# Side-chain replacements in a nanobody against the molybdopterin synthase sulfur carrier subunit

A valine stands out among the prolines, alanine and glycines that end the molybdopterin synthase sulfur carrier subunit. This tail, with neighbouring strands, loops and a short helix, forms the site for a designed nanobody.

Target: MKRLTVKWFAAYRDATGVTEESVETAAATTADLFAEMTERHPALGGYRRALVAINNEMKDWAAGIGDGDEVLFFPPVAGG

Starting binder: QVQLVEYGGGSVQAGGYLRLSCVASGSSIINYYFGWYRQAPGKERELVASIFSDGSAVYADSVKGRFTISRDNAKNTVYLQMNSLKPEDTAVYYCAAELDYNPDDNYWGQGTQVTVSS

Co-folded model of the target and the binder:
């Protein structure tokens, strides 16, 4: 088990109702963590175009997560 | 309602630096998050850095440690400081903003060219 911080911005903050939460998880990757968080926050299930960052660096969905990481989920700016 | 205009693009030699500004008008930026995006010829537009309303920032792996995004809400302006520039940073850079609680309230600038020669 690892303890990390998950932060939510933009529409994801609306979906979860919080900006930040402490999470204990056995999830190994960003994808596994996001799936777990979707179970906790079902409204996240409508967002397919998420971006993820670990400790302020954007990562892909196979990236590993570690104890003490700060993980951010956010959408790109819409439109364009 | 909000207009974004990018400034500060230009040509520079590799190893050099530039500072881009994104000046917003029409409304305060305090509740908006911003991203700097770039598009090189023949490539898809990519996110370079984002800054959120609380000042938190995230960076693409290709620019982390070299670029810094910042915001000055009093000046209604977002900046991108680009250090240690490389030829692969050559692109049109776009500023984009979205209201934190309403993604339908989003805006894009027209872009500014950055050219880095070796």
């Amino acid at each position: 088990m690892k303890r990390l911080t998950v932060k939510w911005f933009a529409a994801y903050r609306d979906a979860t109702g919080v900006t930040e939460e402490s999470v204990e998880t056995a999830a190994a990757t960003t994808a596994d963590l996001f799936a777990e968080m979707t179970e906790r926050h079902p409204a996240l299930g409508g967002y397919r175009r998420a971006l993820v960052a670990i400790n302020n660096e954007m990562k892909d969905w196979a990236a590993g997560i570690g104890d003490g990481d700060e993980v951010l989920f956010f959408p790109p700016v819409a439109g364009g | 309602q909000v207009q974004l205009v990018e400034y500060g693009g230009g040509s520079v030699q590799a190893g050099g630096y530039l500072r881009l500004s994104c000046v917003a008008s029409g409304s305060s930026i305090i509740n908006y998050y911003f991203g700097w995006y770039r598009q090189a010829p023949g490539k898809e537009r990519e996110l370079v850095a984002s800054i959120f309303s609380d000042g938190s920032a995230v960076y693409a792996d290709s620019v982390k440690g070299r670029f810094t995004i910042s915001r000055d809400n009093a000046k209604n302006t977002v900046y991108l400081q680009m250090n240690s520039l490389k030829p692969e940073d050559t692109a049109v850079y776009y500023c984009a903003a979205e209201l934190d609680y309403n993604p339908d309230d989003n805006y894009w600038g027209q872009g500014t060219q950055v050219t880095v020669s070796s």

All structures and changes in binding described here are computational predictions, unconfirmed by experiment. Numbering is sequential along each chain and follows no antibody convention.

Initially, target Val77 lies among binder Tyr33, Tyr37, Ala96, Glu98 and Trp108. Of the binder's three recognition loops, CDR1 meets the tail, CDR2 covers target Phe9, Met58 and Phe74, and CDR3 reaches both tail and helix. Each round makes replacements in the best design so far.

## Round 1: aspartate 100 to tyrosine

The predicted affinity with tyrosine 100 falls far below that of the starting design. This CDR3 residue trades a salt bridge with target Arg13 for packing against target Phe9 and Ala10 and a backbone hydrogen bond with Ala11, apparently a poor exchange.

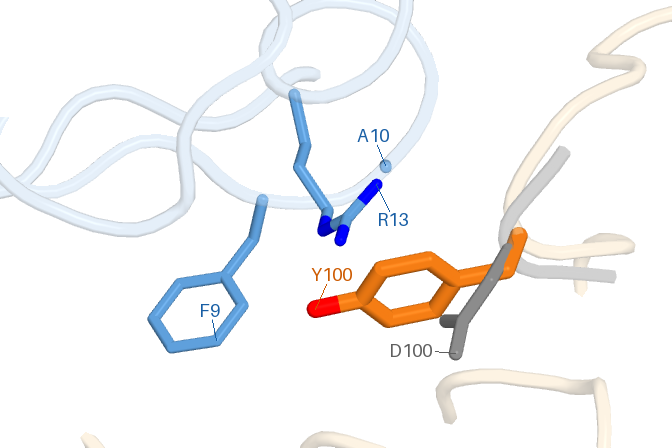
Aspartate 100 to tyrosine, with the old side chain gray, the new one orange, and target Phe9, Ala10 and Arg13 blue. In every panel, a dashed line is a polar contact in that particular model; the text counts only contacts that most of the models share.

## Round 2: tyrosine 33 to proline, tyrosine 101 to phenylalanine

After these replacements, the binder is expected to bind much more loosely. Tyr33 in CDR1 contacts target Ala10 and Val77 and hydrogen-bonds to the Pro75 backbone, while Tyr101 in CDR3 grazes target Asp14. The variant cannot be placed reliably, so distortion by proline is only a possibility.

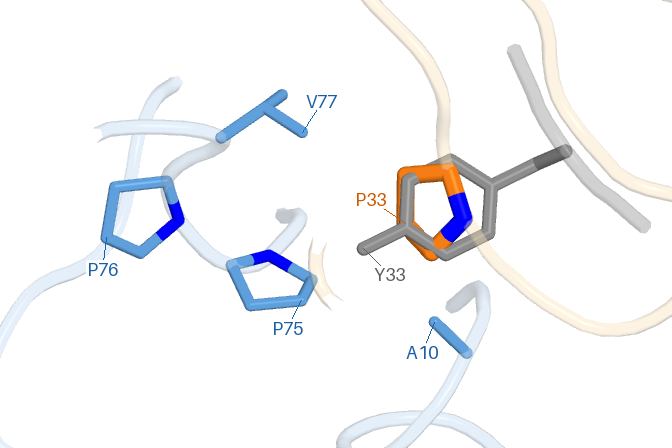
Tyrosine 33 to proline beside target Ala10, Pro75, Pro76 and Val77.

## Round 3: valine 58 to serine, tyrosine 101 to lysine

The computed consequence of this pair for complex formation is a large loss. Binder Val58 rests against target Ala53, Asn56, Met58 and Phe74, a largely nonpolar patch that serine may suit poorly. No dependable structure emerges, and the lysine's share is unknown.

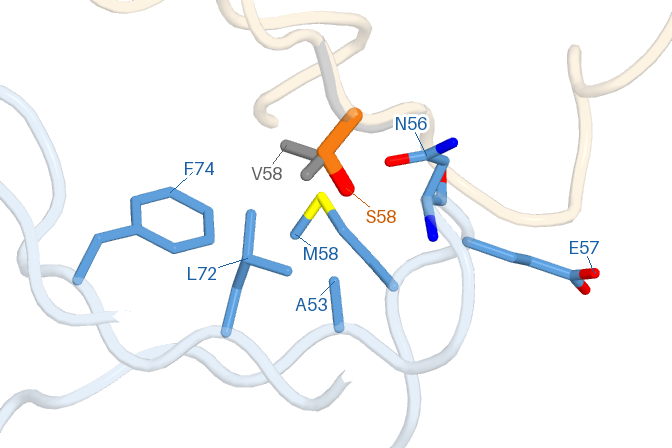
Valine 58 to serine, overlaid on the earlier pose, near target Ala53, Met58 and Phe74.

## Round 4: tyrosine 59 to tryptophan

Grafting tryptophan 59 onto the starting design improves its predicted grip. This CDR2 residue keeps its backbone hydrogen bonds with target Asn56 and Met58 and now also packs against target Asn56 and Glu57. The larger ring plausibly covers a loop that the backbone already holds. Trp59 is carried forward.

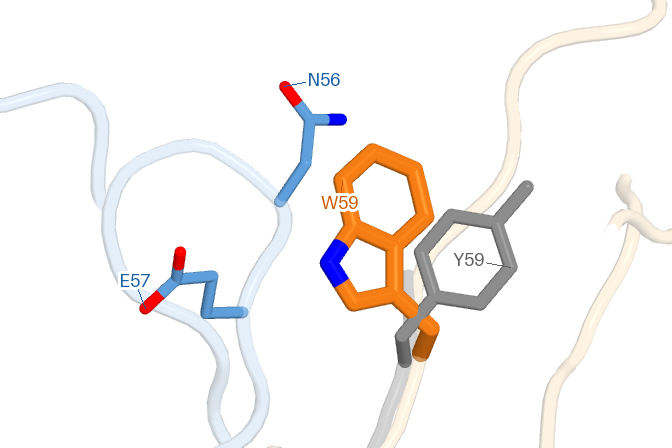
Tyrosine 59 to tryptophan beside target Asn56 and Glu57.

## Round 5: aspartate 100 to alanine

The modelled affinity with alanine 100 trails that of the best design so far. In that design, Asp100 makes a backbone hydrogen bond with target Ala11, whereas alanine only brushes target Ala10 and Ala11. The aspartate side chain may therefore help position its loop.

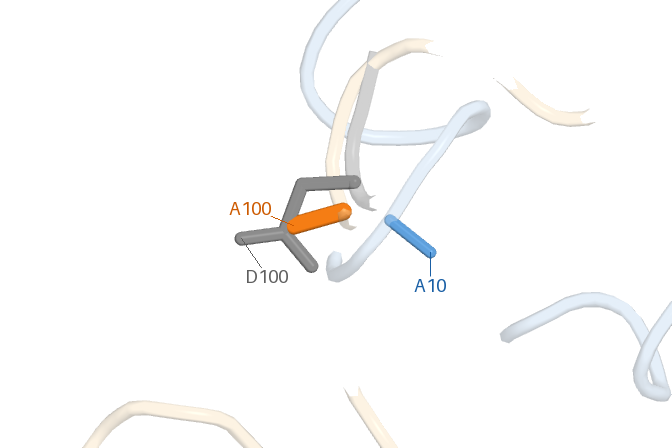
Aspartate 100 to alanine near target Ala10.

## Round 6: valine 58 to serine, alanine 96 to tyrosine

After these two replacements, predicted binding is far weaker. Serine removes the valine from its nonpolar patch, and tyrosine adds bulk where binder Ala96 meets target Val77. Either could be disruptive, but there is no trustworthy pose to consult.

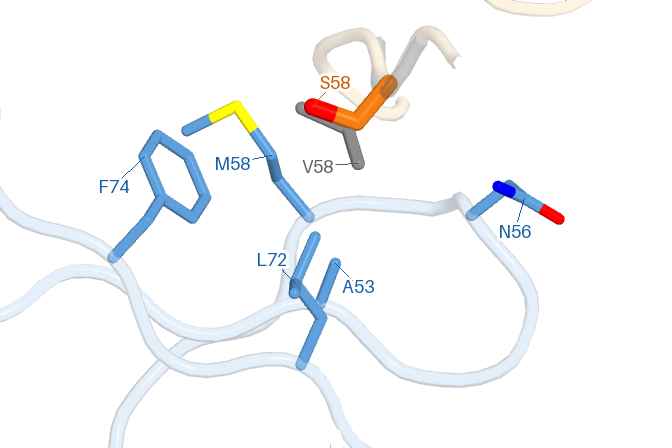
Valine 58 to serine, superimposed on the earlier pose, with target Ala53, Met58 and Phe74.

## Round 7: phenylalanine 52 to tyrosine, aspartate 100 to serine

For complex formation, this pair means a large predicted loss. Binder Phe52 lies against target Phe9, Leu72 and Phe74, where a hydroxyl might be costly to bury, and serine might disturb the backbone bond to target Ala11. The variant's placement is too uncertain to test either idea.

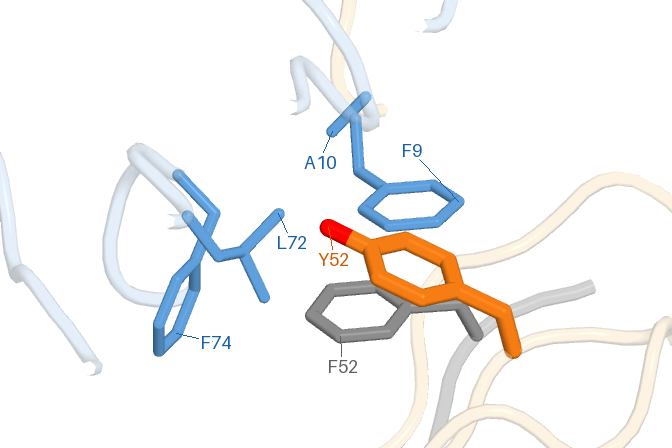
Phenylalanine 52 to tyrosine, overlaid on the earlier pose, among target Phe9, Leu72 and Phe74.

## Round 8: tyrosine 33 to tryptophan, tryptophan 59 to serine

Introducing both replacements loosens the modelled grip. Trp33 adds packing against target Phe74 and Pro75 but lacks the tyrosine's hydrogen bonds to the Pro75 and Pro76 backbone. Ser59 keeps its backbone bonds while losing the packing on target Asn56 and Glu57. That loss fits round 4, although the two effects cannot be separated.

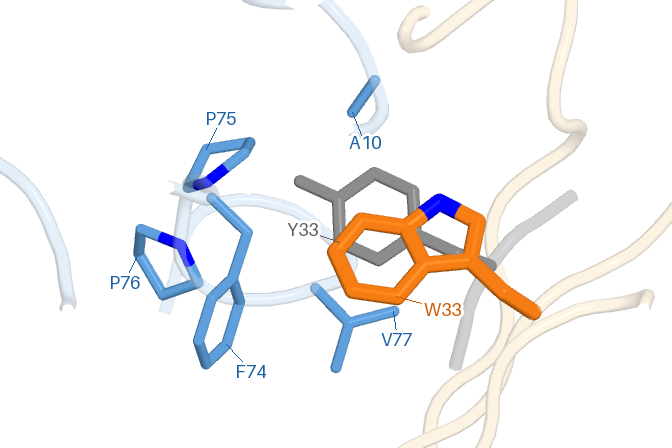
Tyrosine 33 to tryptophan beside target Ala10, Phe74, Pro75 and Val77.

## Round 9: alanine 96 to glycine, glutamate 98 to tyrosine

The computed affinity conferred by this CDR3 pair lags far behind that of the best design so far. Gly96 scarcely reaches target Val77. Tyr98 contacts target Ala10, Pro75 and Val77 but gives up the glutamate's hydrogen bond to the Ala78 backbone. Both may weaken the hold on the tail.

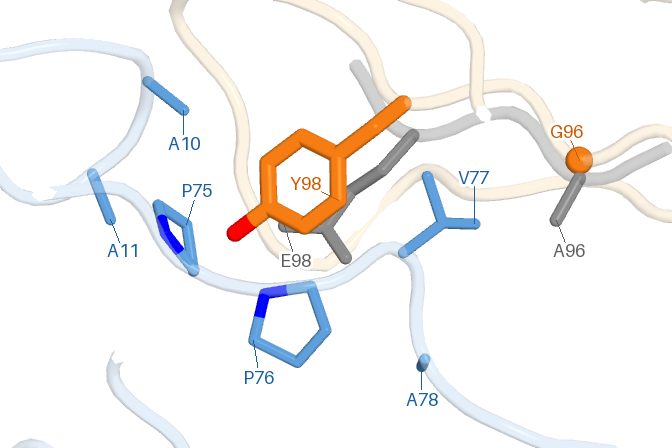
Glutamate 98 to tyrosine and alanine 96 to glycine around target Pro75, Val77 and Ala78.

## Round 10: valine 58 to histidine, alanine 96 to tyrosine

With these replacements, the binder is predicted to bind much more loosely. Both enlarge compact residues, one facing the patch around target Phe74 and the other target Val77. Crowding is plausible, but modelling yields no reliable arrangement.

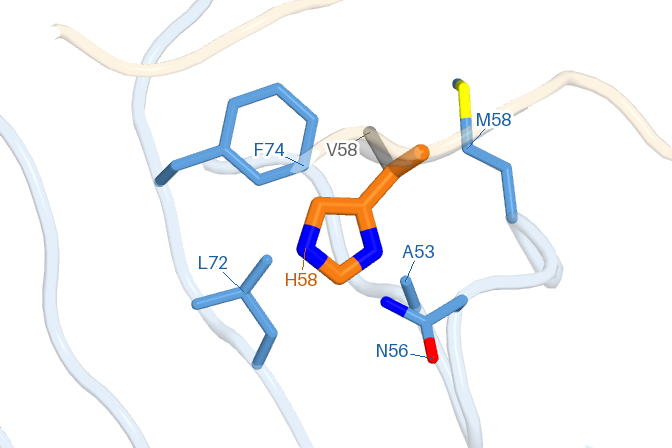
Valine 58 to histidine, placed on the earlier pose, near target Ala53, Met58 and Phe74.

## Round 11: asparagine 106 to valine

The predicted effect of valine 106 on complex formation is a large loss. This CDR3 position keeps its contact with target Ala78 and adds Val77. However, binder Trp108 loses target Val77, and binder Arg45 loses its hydrogen bond and packing with target Gly80, suggesting that the tail is seated less well.

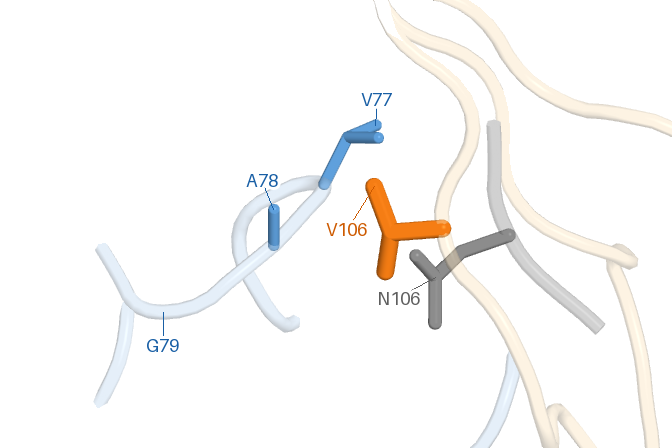
Asparagine 106 to valine beside target Val77, Ala78 and Gly79.

## Round 12: phenylalanine 52 to methionine

Placing methionine at position 52 weakens the computed grip. It still touches target Phe9 and Phe74 but no longer Leu72, and binder Leu47 parts from target Phe74. A rigid ring probably fills this aromatic patch better than a flexible chain.

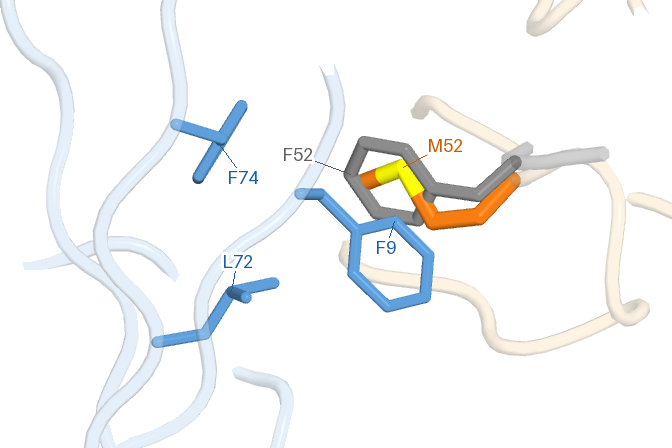
Phenylalanine 52 to methionine among target Phe9, Leu72 and Phe74.

## Round 13: asparagine 106 to leucine

The affinity predicted with leucine 106 falls far short of the best design so far. Leucine contacts target Ala78 as asparagine does, but binder Arg45 again releases target Gly80. Both aliphatic replacements thus seem to unsettle the end of the tail.

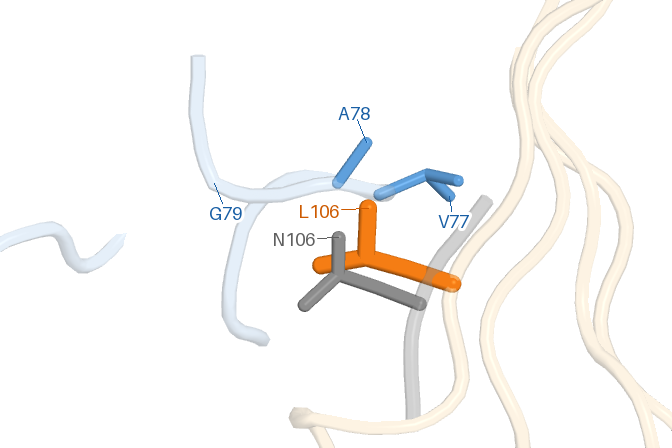
Asparagine 106 to leucine near target Val77, Ala78 and Gly79.

## Round 14: tryptophan 59 to histidine, asparagine 106 to tyrosine

After this pair, the binder is expected to bind more loosely. His59 retains only the backbone bond with target Met58, and binder Ala57 loses its bond to target Asn56. Tyr106 touches target Gly79 as well as Ala78. The thinner CDR2 contact is a likely cause, though it is not isolated.

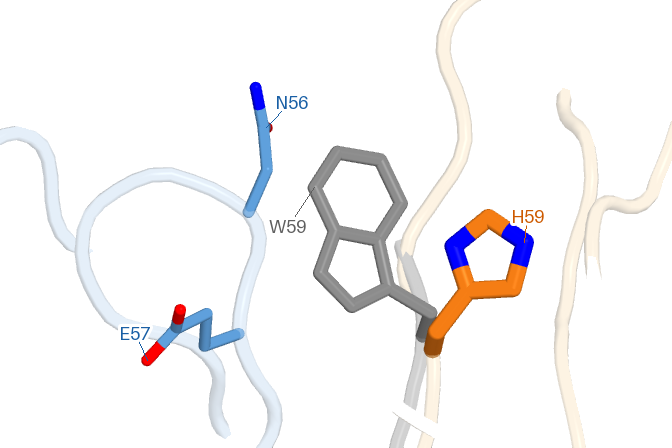
Tryptophan 59 to histidine beside target Asn56 and Glu57.

## Round 15: tyrosine 33 to phenylalanine, tyrosine 101 to arginine

Together, these replacements bring a computed gain in complex formation. Phe33 packs against target Ala10, Pro75 and Val77 without the tyrosine's hydrogen bonds, which appear dispensable here. Arg101 settles against target Asp14, previously only grazed, bringing positive charge to an acidic residue. Neither can be credited alone, and both are carried forward.

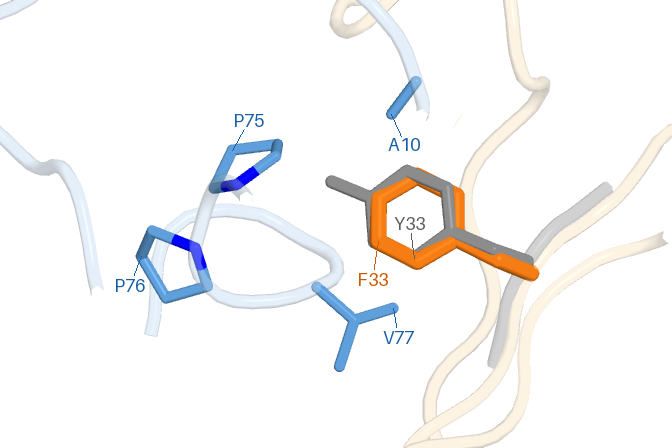
Tyrosine 33 to phenylalanine with target Ala10, Pro75, Pro76 and Val77.

## Round 16: phenylalanine 34 to aspartate

Grafting aspartate 34 onto the best design so far greatly loosens its predicted grip. Phe34 in CDR1 hardly meets target Val77, and the variant has no dependable pose, so contacts explain little. This position usually faces the nanobody core, where a charge could disturb the fold.

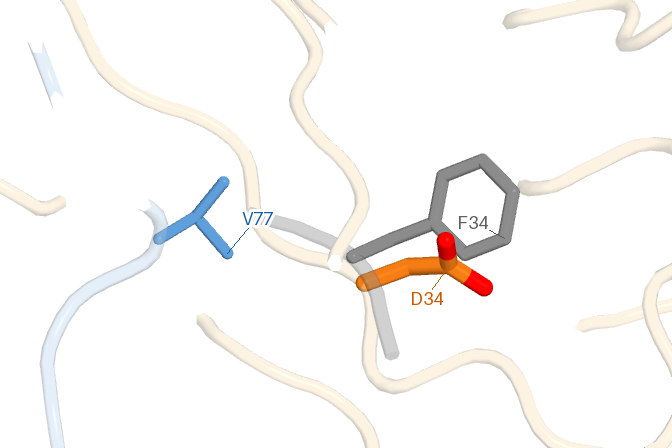
Phenylalanine 34 to aspartate near target Val77.

## Round 17: serine 56 to threonine, asparagine 106 to histidine

The modelled affinity conferred by this pair exceeds that of the best design so far. Thr56 in CDR2 touches target Phe9 and His106 touches target Ala78, just as their predecessors do, so the contacts do not explain the gain. Slightly larger polar side chains may fit more closely. Both are kept.

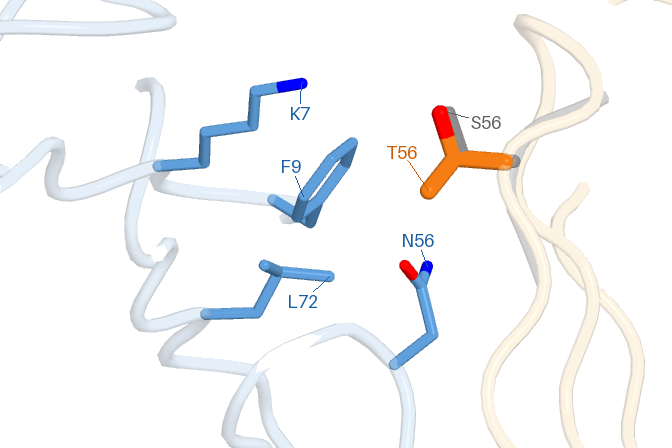
Serine 56 to threonine among target Lys7, Phe9, Asn56 and Leu72.

## Round 18: proline 103 to tryptophan

With tryptophan 103, the binder is predicted to bind less tightly. The CDR3 proline has no stable target contact, whereas tryptophan reaches target Ala11 and Tyr47. Meanwhile, binder Arg101 loses its packing on target Asp14, and contacts with target Gly80 diminish. The proline may support a useful loop shape.

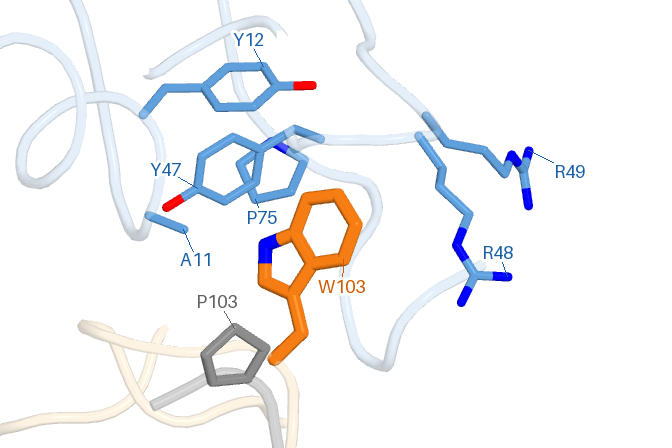
Proline 103 to tryptophan near target Ala11, Tyr12 and Tyr47.

## Round 19: phenylalanine 34 to tryptophan, glycine 35 to phenylalanine

The modelled consequence of this CDR1 pair is a large loss in binding. Both original residues only skim target Val77. Trp34 makes no lasting contact and Phe35 presses against that valine, which loses its packing with binder Phe33 and its backbone bond with binder Tyr37. The added bulk probably displaces the tail.

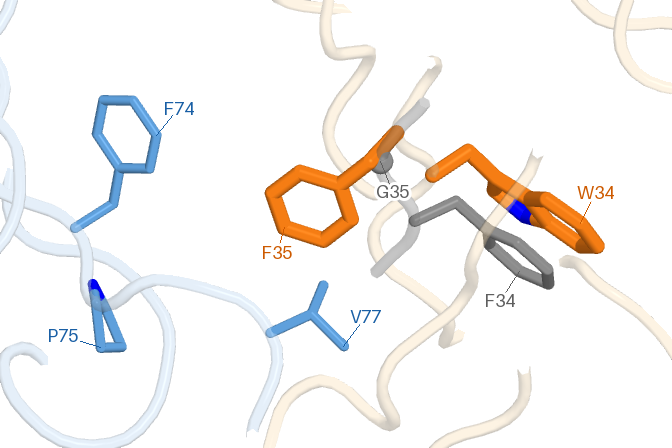
Glycine 35 to phenylalanine and phenylalanine 34 to tryptophan, with target Phe74, Pro75 and Val77.

## The resulting design

The best design overall combines tyrosine 33 to phenylalanine, serine 56 to threonine, tyrosine 59 to tryptophan, tyrosine 101 to arginine and asparagine 106 to histidine. It is predicted to bind far better than the start, with a confidently modelled interface.

Final binder: QVQLVEYGGGSVQAGGYLRLSCVASGSSIINYFFGWYRQAPGKERELVASIFSDGTAVWADSVKGRFTISRDNAKNTVYLQMNSLKPEDTAVYYCAAELDRNPDDHYWGQGTQVTVSS

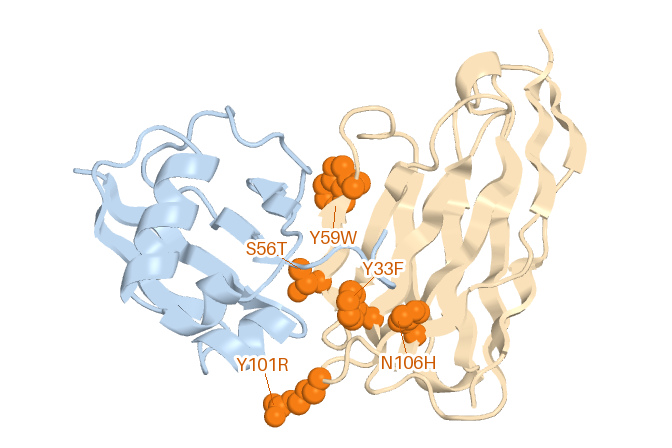
The final complex, with the target pale blue, the binder pale orange and the replaced side chains as orange spheres.

## What the target wants from a binder

The predictions favor an uncrowded pocket for target Val77, lined by binder Phe33, Tyr37 and a small Ala96, with Gly35 leaving room. Binder Tyr37, Arg45 and Glu98 hydrogen-bond to the tail's backbone, and Trp108 packs alongside. At binder position 106, they favor polar histidine or asparagine over valine or leucine.

In CDR2, they favor phenylalanine at 52 and a compact valine at 58 for the nonpolar patch around target Phe74, with Thr56 beside target Phe9. Tryptophan at 59, covering target Asn56 and Glu57, is the only gain traced to a single replacement. At the helix, they favor keeping binder Asp100 and Pro103, with Arg101 forming a salt bridge to target Asp14 despite the nearby positive charge of target Arg13.

The predictions argue against charge at binder position 34, methionine at 52 and, on the weaker evidence of paired replacements, bulk at 35 or 96 and smaller residues at 59. They also disfavor new packing gained at the expense of hydrogen bonds to the target's tail.